Q: The target is the allosteric (dimerisation) domain-containing protein of 2-isopropylmalate synthase LeuA, from Nocardiaceae: MSTSAHSFTPDFFSHNSAAIHASSPLPHGLRAEADGMFFAEFARTYSPTTGPIRLGSAECAPKGAGRFEFTATLAVGDTIRSSSVTCHGPAEAFTSMLYDAGVNLEILSFHQQITETGIVTFIRGQQDSRIAWAMGTGSNATEATAKALVAAANRTA

The starting design is an antibody Fv, numbered sequentially along each chain: VH: QVQLVQSGAEVKKPGASVKVSCKASGYSFEMDVIEWVRQAPRQGLEWMGEIRLYRNRIRLNQKFKDRVTMTRDTSTSTVYMELSSLRSEDTAVYYCARESADGALEYWGQGTLVTVSS VL: DIVMTQTPLSLSVTPGQPASISCRSSQSLLDSYGYNLLYWYLHKPGQPPQLLIYEASYRASGVPDRFSGSGSGTDFTLKISRVEAEDVGVYYCMQGLQYPRTFGGGTKVEIK

Predicted complex (target, then binder):
């Protein structure tokens, strides 16, 4: 995974009416399946705001020795759970939290980009035989990753 | 900024082992994919393997799989490549590199010269 | 293993003149999405390799537009429209379609 130089322009994710095309700065598999898709449809498809799994807060505090305590609230169906996991990063933390809530999500691909206003995370996720791309955005890596994982979980439910 | 800093040059005897470190700095270490590439004198580049830090998945060039071990220390954001049973043909500069989202080796360490001589 | 063959082995170029380097793979480098998983690197003396081109034709960040990549399937070309002194080094192609990743033998570019 790279944080190198490019990245989407700010207008890619705002009120952009343009369509996804071959040179859009997206991961290969995502760019190919989204080719020709208008941005509004892209956002609805890969970053759905609804579904059986919903994310409340997602926060992170350092614990030393490269470890962090991740805290989040997840709703799965009618059950709401607050969890804390101490580990080395948000992907490990939130996949563990999802697993404890009965959602066994595997990350097949992970891509993260820095933009002017925040972070974008793309995940290709798998539950059983169902595979899908998903996207999350946020002001920091924890938020963007948590949102991407929840979106991936919903898209593979 | 993304930066990969490798351990210093080493001189070893045939049959010994060498362990080269690669310390990453930057964003998130947990999802990095770190690749190892070497170059023997007057030779081209040779891929040795990779370590995917998510779930500690390692893939080795089969040429080296009996002699190469890759490990990590997440408390120091460091990966290691250990090559055992060294031979004179293992004399090379060893590079770690960080894989980009599209499979490119975009960020490279400065290289570590390993010299194997009797 | 996918064998990568580069030609020529070396180039001696007058400054400001074009240069062209060929890379041929033993099998197609197209992935299931239609992307060519072919990468170009420049290895300058005393420095680590530098990524120039990814996916056959896309320039990496900070790479001048005098560098361009083209080709598909098994035949690929790196072109330098006007060679400058800073372009001296050994150029390598690499395939990323299959493990192990494999490199071409290199093309040394010199200024004459």

How does it sit?

A: Every structure and effect described here comes from computation, not measurement. Heavy Glu30 meets the helix beginning at target Pro90, heavy Tyr27, Met31 and Tyr54 lie against the target's strands, and heavy Arg55 pairs with target Glu106. The light chain gathers around target His28 and Arg31.

Q: Heavy Glu30 hydrogen-bonds to the backbone of target Ala91 and Glu92, and heavy Arg55 has its salt bridge. What is the binding outcome of changing heavy glutamate 30 to leucine and arginine 55 to histidine?

A: A large predicted reduction, with no reliable pose. Losing both polar links is a plausible cause, though the mutations cannot be separated.

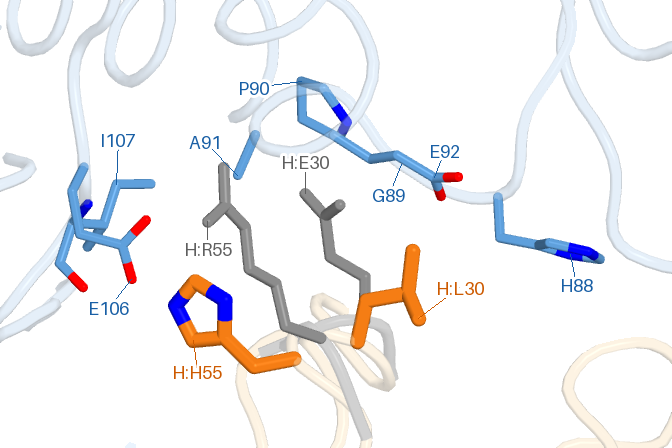
Heavy glutamate 30 to leucine and arginine 55 to histidine, overlaid on the earlier pose, with old side chains gray, new ones orange and target residues, including Ala91, Glu92 and Glu106, blue. The close-ups each come from a single predicted structure, whose polar contacts are dashed; some don't hold up in repeat predictions, and the text doesn't count them.

Q: Heavy Ser100 has no steady target contact. Is serine 100 to phenylalanine deleterious to binding?

A: No, it is predicted to be advantageous, and this candidate becomes the working design. The pose shifts, and heavy Phe100 makes a backbone hydrogen bond to target His111. The ring may help by repositioning its loop.

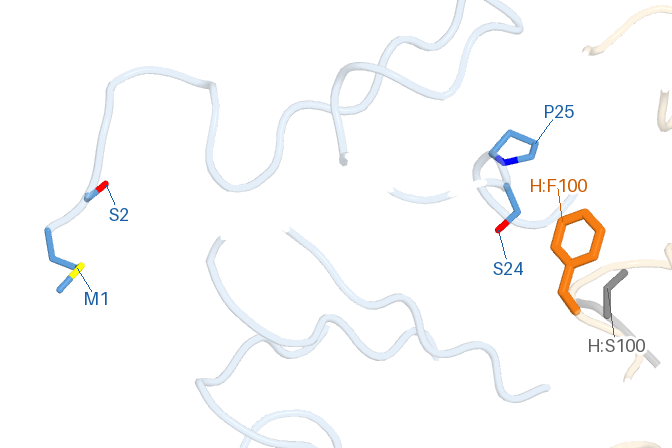
Heavy serine 100 to phenylalanine, with target Ser24 and Pro25.

Q: Heavy Glu30 holds the target backbone, while light Glu55 bonds to target His28 and Arg31. How would binding shift with heavy glutamate 30 to glutamine and light glutamate 55 to lysine?

A: It is predicted to weaken sharply. No dependable pose emerges, but lysine would plausibly turn a salt bridge with target Arg31 into repulsion.

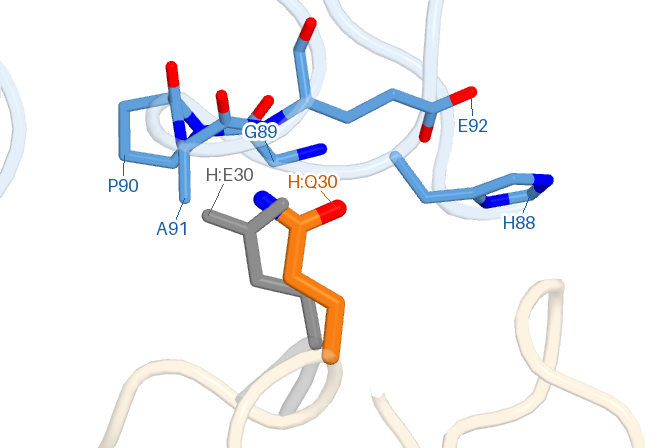
Heavy glutamate 30 to glutamine, overlaid on the earlier pose by target Ala91 and Glu92.

Q: Light Tyr35 rests against target His28 and Arg31, and light Leu37 grazes that histidine. How does a candidate with light tyrosine 35 to arginine and leucine 37 to isoleucine stack up against the working design?

A: Far behind in predicted binding, and its placement is uncertain. Another positive charge near target Arg31 may be responsible.

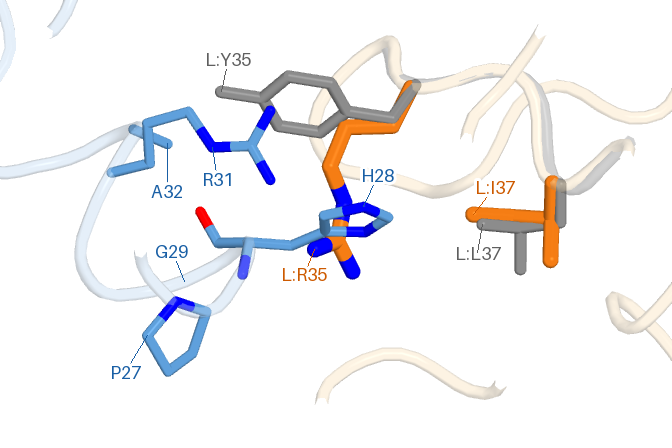
Light tyrosine 35 to arginine and leucine 37 to isoleucine, overlaid on the earlier pose by target His28 and Arg31.

Q: Heavy Asp102 hydrogen-bonds to the backbone of target His28, a residue light Tyr35 also touches. Do heavy aspartate 102 to alanine and light tyrosine 35 to phenylalanine leave binding intact?

A: No, they impair predicted binding. The pose shifts and heavy Tyr107 gains target Thr3. Light Phe35 keeps the tyrosine's contacts, but heavy Ala102 only brushes target His28, so the lost hydrogen bond is the likelier cost.

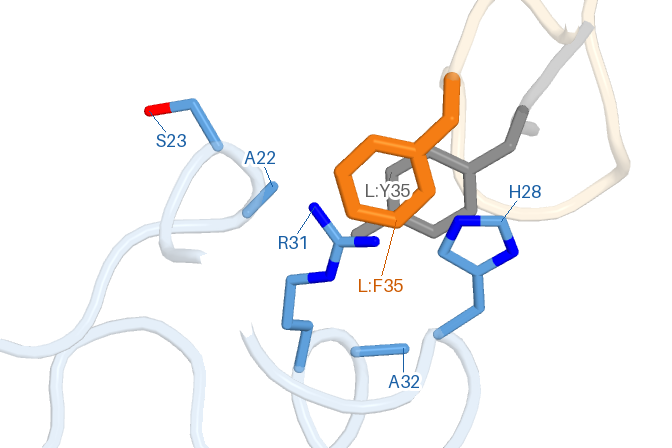
Light tyrosine 35 to phenylalanine, with target His28 and Arg31.

Q: Light Tyr35 and Glu55 both contact target His28 and Arg31. What comes of light tyrosine 35 to threonine with glutamate 55 to arginine?

A: A large drop in computed binding, without a trustworthy pose. Removing a ring and reversing a charge probably suits this basic patch poorly.

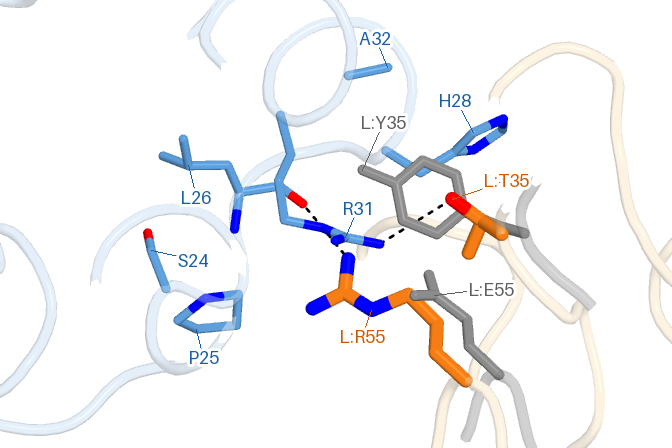
Light glutamate 55 to arginine and tyrosine 35 to threonine, with target His28 and Arg31.

Q: Heavy Gly26 has no steady contact, while light Tyr35 lies on that same patch. Is heavy glycine 26 to threonine with light tyrosine 35 to phenylalanine deleterious?

A: No, predicted binding improves, and both mutations carry forward. Neither position changes its contacts, but the pose shifts: heavy Ser28 meets target Phe110 and heavy Phe100 settles against target His111, while heavy Thr74 loses its hydrogen bond to target His88. The added packing may explain the gain, which cannot be assigned to either mutation.

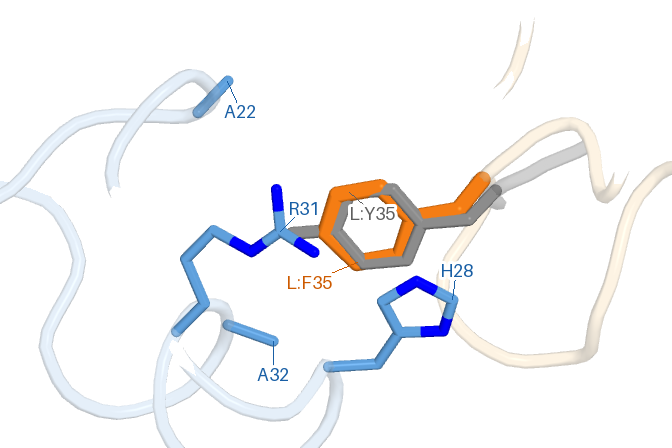
Light tyrosine 35 to phenylalanine, with target His28, Arg31 and Ala32.

Q: Heavy Ser28 touches target Phe110 and hydrogen-bonds to target Gln112, while heavy Glu106 skims target Ser7. How would binding shift with heavy serine 28 to threonine and glutamate 106 to tyrosine?

A: It is predicted to strengthen, and both join the working design. In a shifted pose, heavy Thr28 keeps the serine's contacts and takes over target Pro90 from heavy Glu30, while heavy Tyr106 lies against target Pro25. A methyl group and an aromatic ring both suit proline's nonpolar surface, so either could contribute.

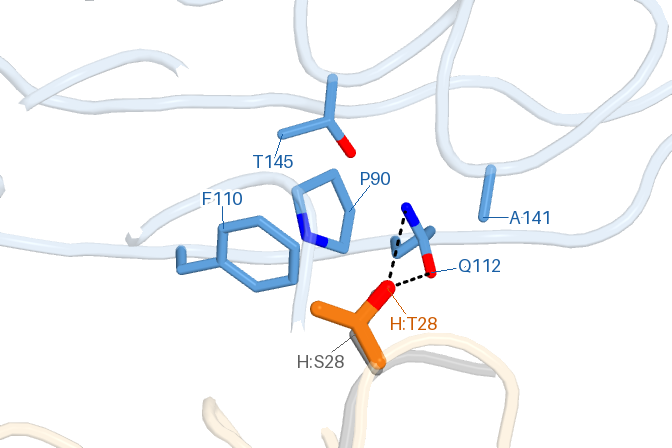
Heavy serine 28 to threonine, with target Pro90, Phe110 and Gln112.

Q: Heavy Tyr54 hydrogen-bonds to target Glu106 and touches target Ile107, and light Asp31 bonds to target His28. How does heavy tyrosine 54 to serine with light aspartate 31 to tyrosine compare with the working design?

A: Far behind in modelled binding, with no settled pose. Serine is probably too short to keep those contacts, and tyrosine may crowd the histidine.

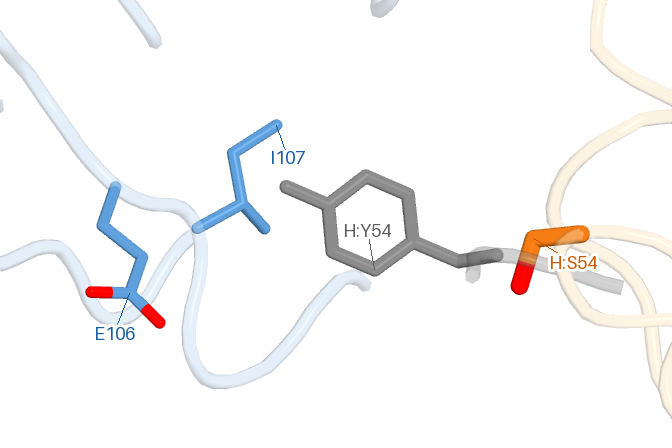
Heavy tyrosine 54 to serine, with target Glu106 and Ile107.

Q: Heavy Asp102 contacts target Pro27 and His28, and light Glu55 holds target His28 and Arg31. Does binding survive heavy aspartate 102 to glycine and light glutamate 55 to tyrosine intact?

A: No, it is predicted to suffer badly. The pose is unresolved, but losing two acidic groups likely dismantles the polar network around target His28.

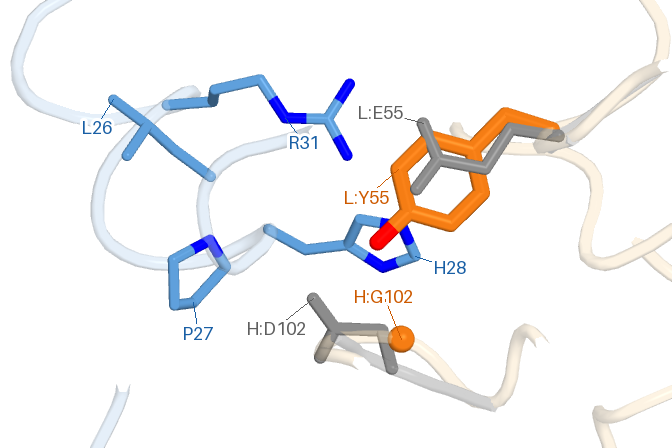
Light glutamate 55 to tyrosine and heavy aspartate 102 to glycine, overlaid on the earlier pose by target His28 and Arg31.

Q: Heavy Phe100 now touches target Ser24, Pro25, His111 and Gln113, and light Asp31 bonds to target His28. What is the outcome of heavy phenylalanine 100 to tyrosine with light aspartate 31 to lysine?

A: A large reduction in predicted binding. The pose shifts, heavy Tyr100 keeps only target Ser24 and His111, and light Lys31 finds no steady partner. Heavy Thr28 and Tyr54 also lose hydrogen bonds, suggesting that the disturbance spreads.

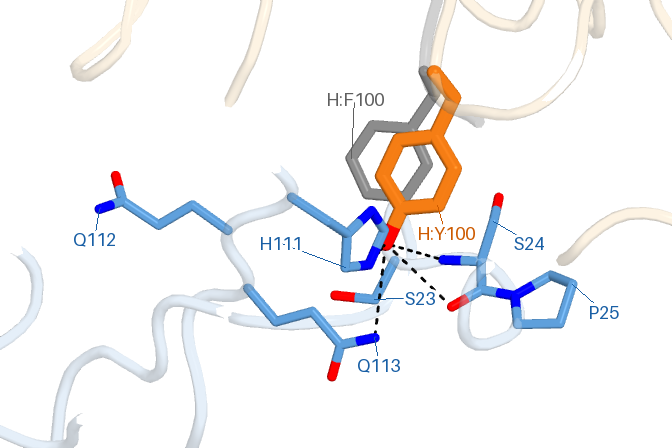
Heavy phenylalanine 100 to tyrosine, with target Ser24, Pro25 and His111.

Q: Light Tyr33 covers target His28, Gly29 and Ala32. Is tyrosine 33 to lysine deleterious to binding?

A: Yes, severely so in the prediction, which yields no reliable pose. A flat ring probably fits this helix surface better than a flexible positive side chain near target Arg31.

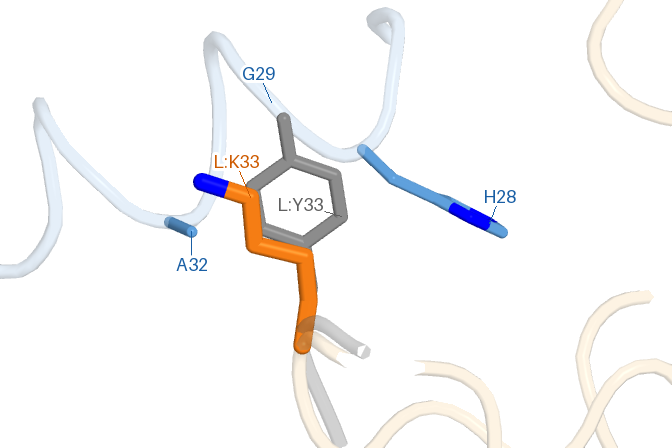
Light tyrosine 33 to lysine, overlaid on the earlier pose by target His28, Gly29 and Ala32.

Q: Heavy Phe100 reaches both target Pro25 and His111. How would binding shift with phenylalanine 100 to tyrosine alone?

A: It is expected to weaken, though less than when paired with light Lys31, which suggests that the lysine has its own cost. Heavy Tyr100 gains a hydrogen bond to target Ser24 but loses the one to target His111 and its contact with target Gln113. Heavy Thr28 loses target Pro90 and now touches target Gln112 without bonding. Accommodating the hydroxyl seems to cost more than it returns.

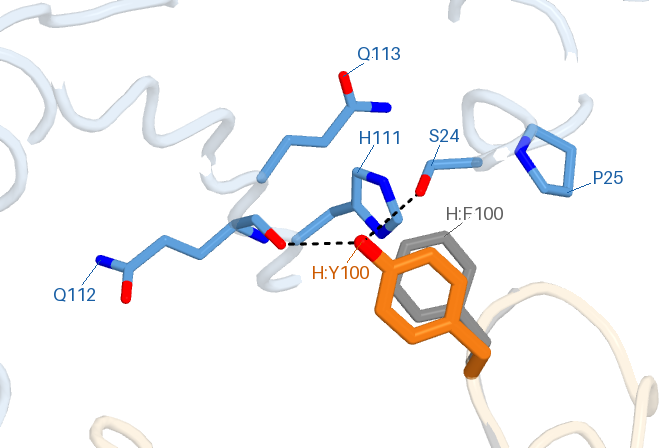
Heavy phenylalanine 100 to tyrosine, with target Ser24, His111 and Gln113.

Q: Light Tyr54, in the framework, leans on target Pro25. How does tyrosine 54 to asparagine stack up?

A: Far behind the working design in predicted binding. Light Asn54 makes no steady contact, heavy Thr28 loses target Pro90, and heavy Tyr54 loses its bond to target Glu106. The ring may brace the wider interface.

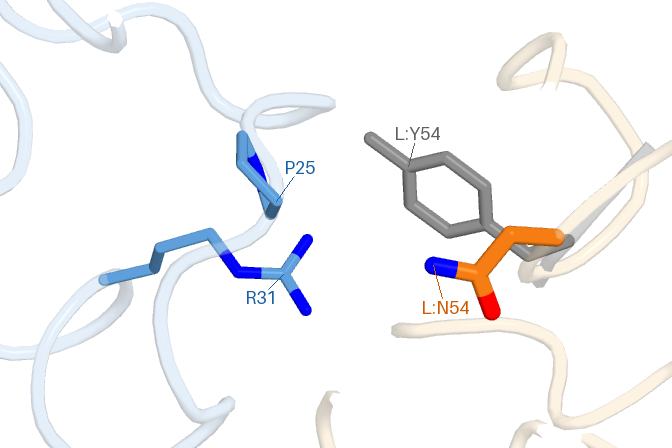
Light tyrosine 54 to asparagine, with target Pro25 and Arg31.

Q: At that same contact with target Pro25, does light tyrosine 54 to valine leave binding intact?

A: No, it impairs computed binding, though less than asparagine does. The pose is different, and light Val54 also lacks a steady contact. Being nonpolar is apparently not enough without the ring's reach.

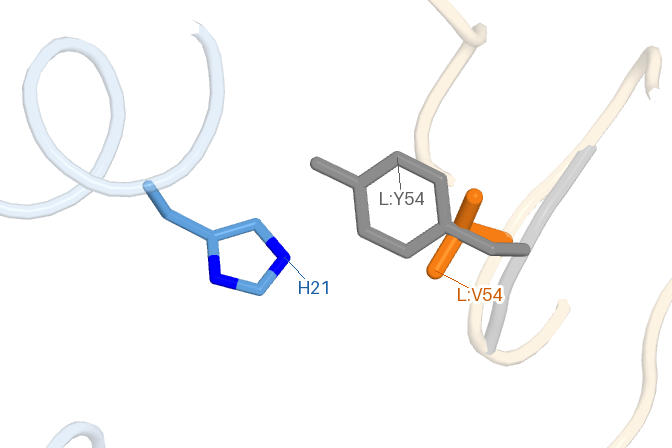
Light tyrosine 54 to valine, with the old binder overlaid on the new pose and target His21 shown.

Q: Which design comes out best overall?

A: The one with heavy Thr26, Thr28, Phe100 and Tyr106 and light Phe35: VH: QVQLVQSGAEVKKPGASVKVSCKASTYTFEMDVIEWVRQAPRQGLEWMGEIRLYRNRIRLNQKFKDRVTMTRDTSTSTVYMELSSLRSEDTAVYYCAREFADGALYYWGQGTLVTVSS VL: DIVMTQTPLSLSVTPGQPASISCRSSQSLLDSYGFNLLYWYLHKPGQPPQLLIYEASYRASGVPDRFSGSGSGTDFTLKISRVEAEDVGVYYCMQGLQYPRTFGGGTKVEIK

Its predicted binding is far better than the starting design's, with moderate confidence in the modelled interface.

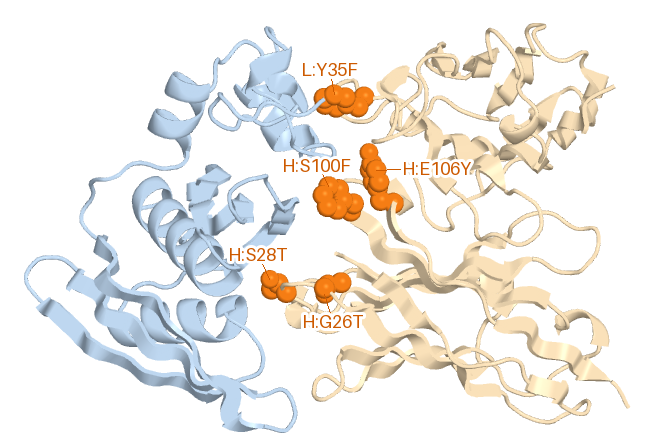
The final complex, with the target pale blue, the binder pale orange and side chains that differ from the start as orange spheres.

Q: What does this target want from a binder?

A: Around target His28 and Arg31, the predictions favor acids at light 31, light 55 and heavy 102, with aromatic rings at light 33 and 35. Around target Pro25 they favor rings at light 54, heavy 106 and heavy 100, where phenylalanine beats both serine and tyrosine.

Elsewhere, the favored design places small, polar heavy Thr28 by target Pro90, Phe110 and Gln112, heavy Glu30 against the helix backbone, and heavy Tyr54 and Arg55 as partners for target Glu106. Many of these preferences rest on paired mutations, so the clearest are the rings at heavy 100, light 33 and light 54. The predictions argue against shrinking those rings, stripping the acids or bringing positive charge near target His28 and Arg31.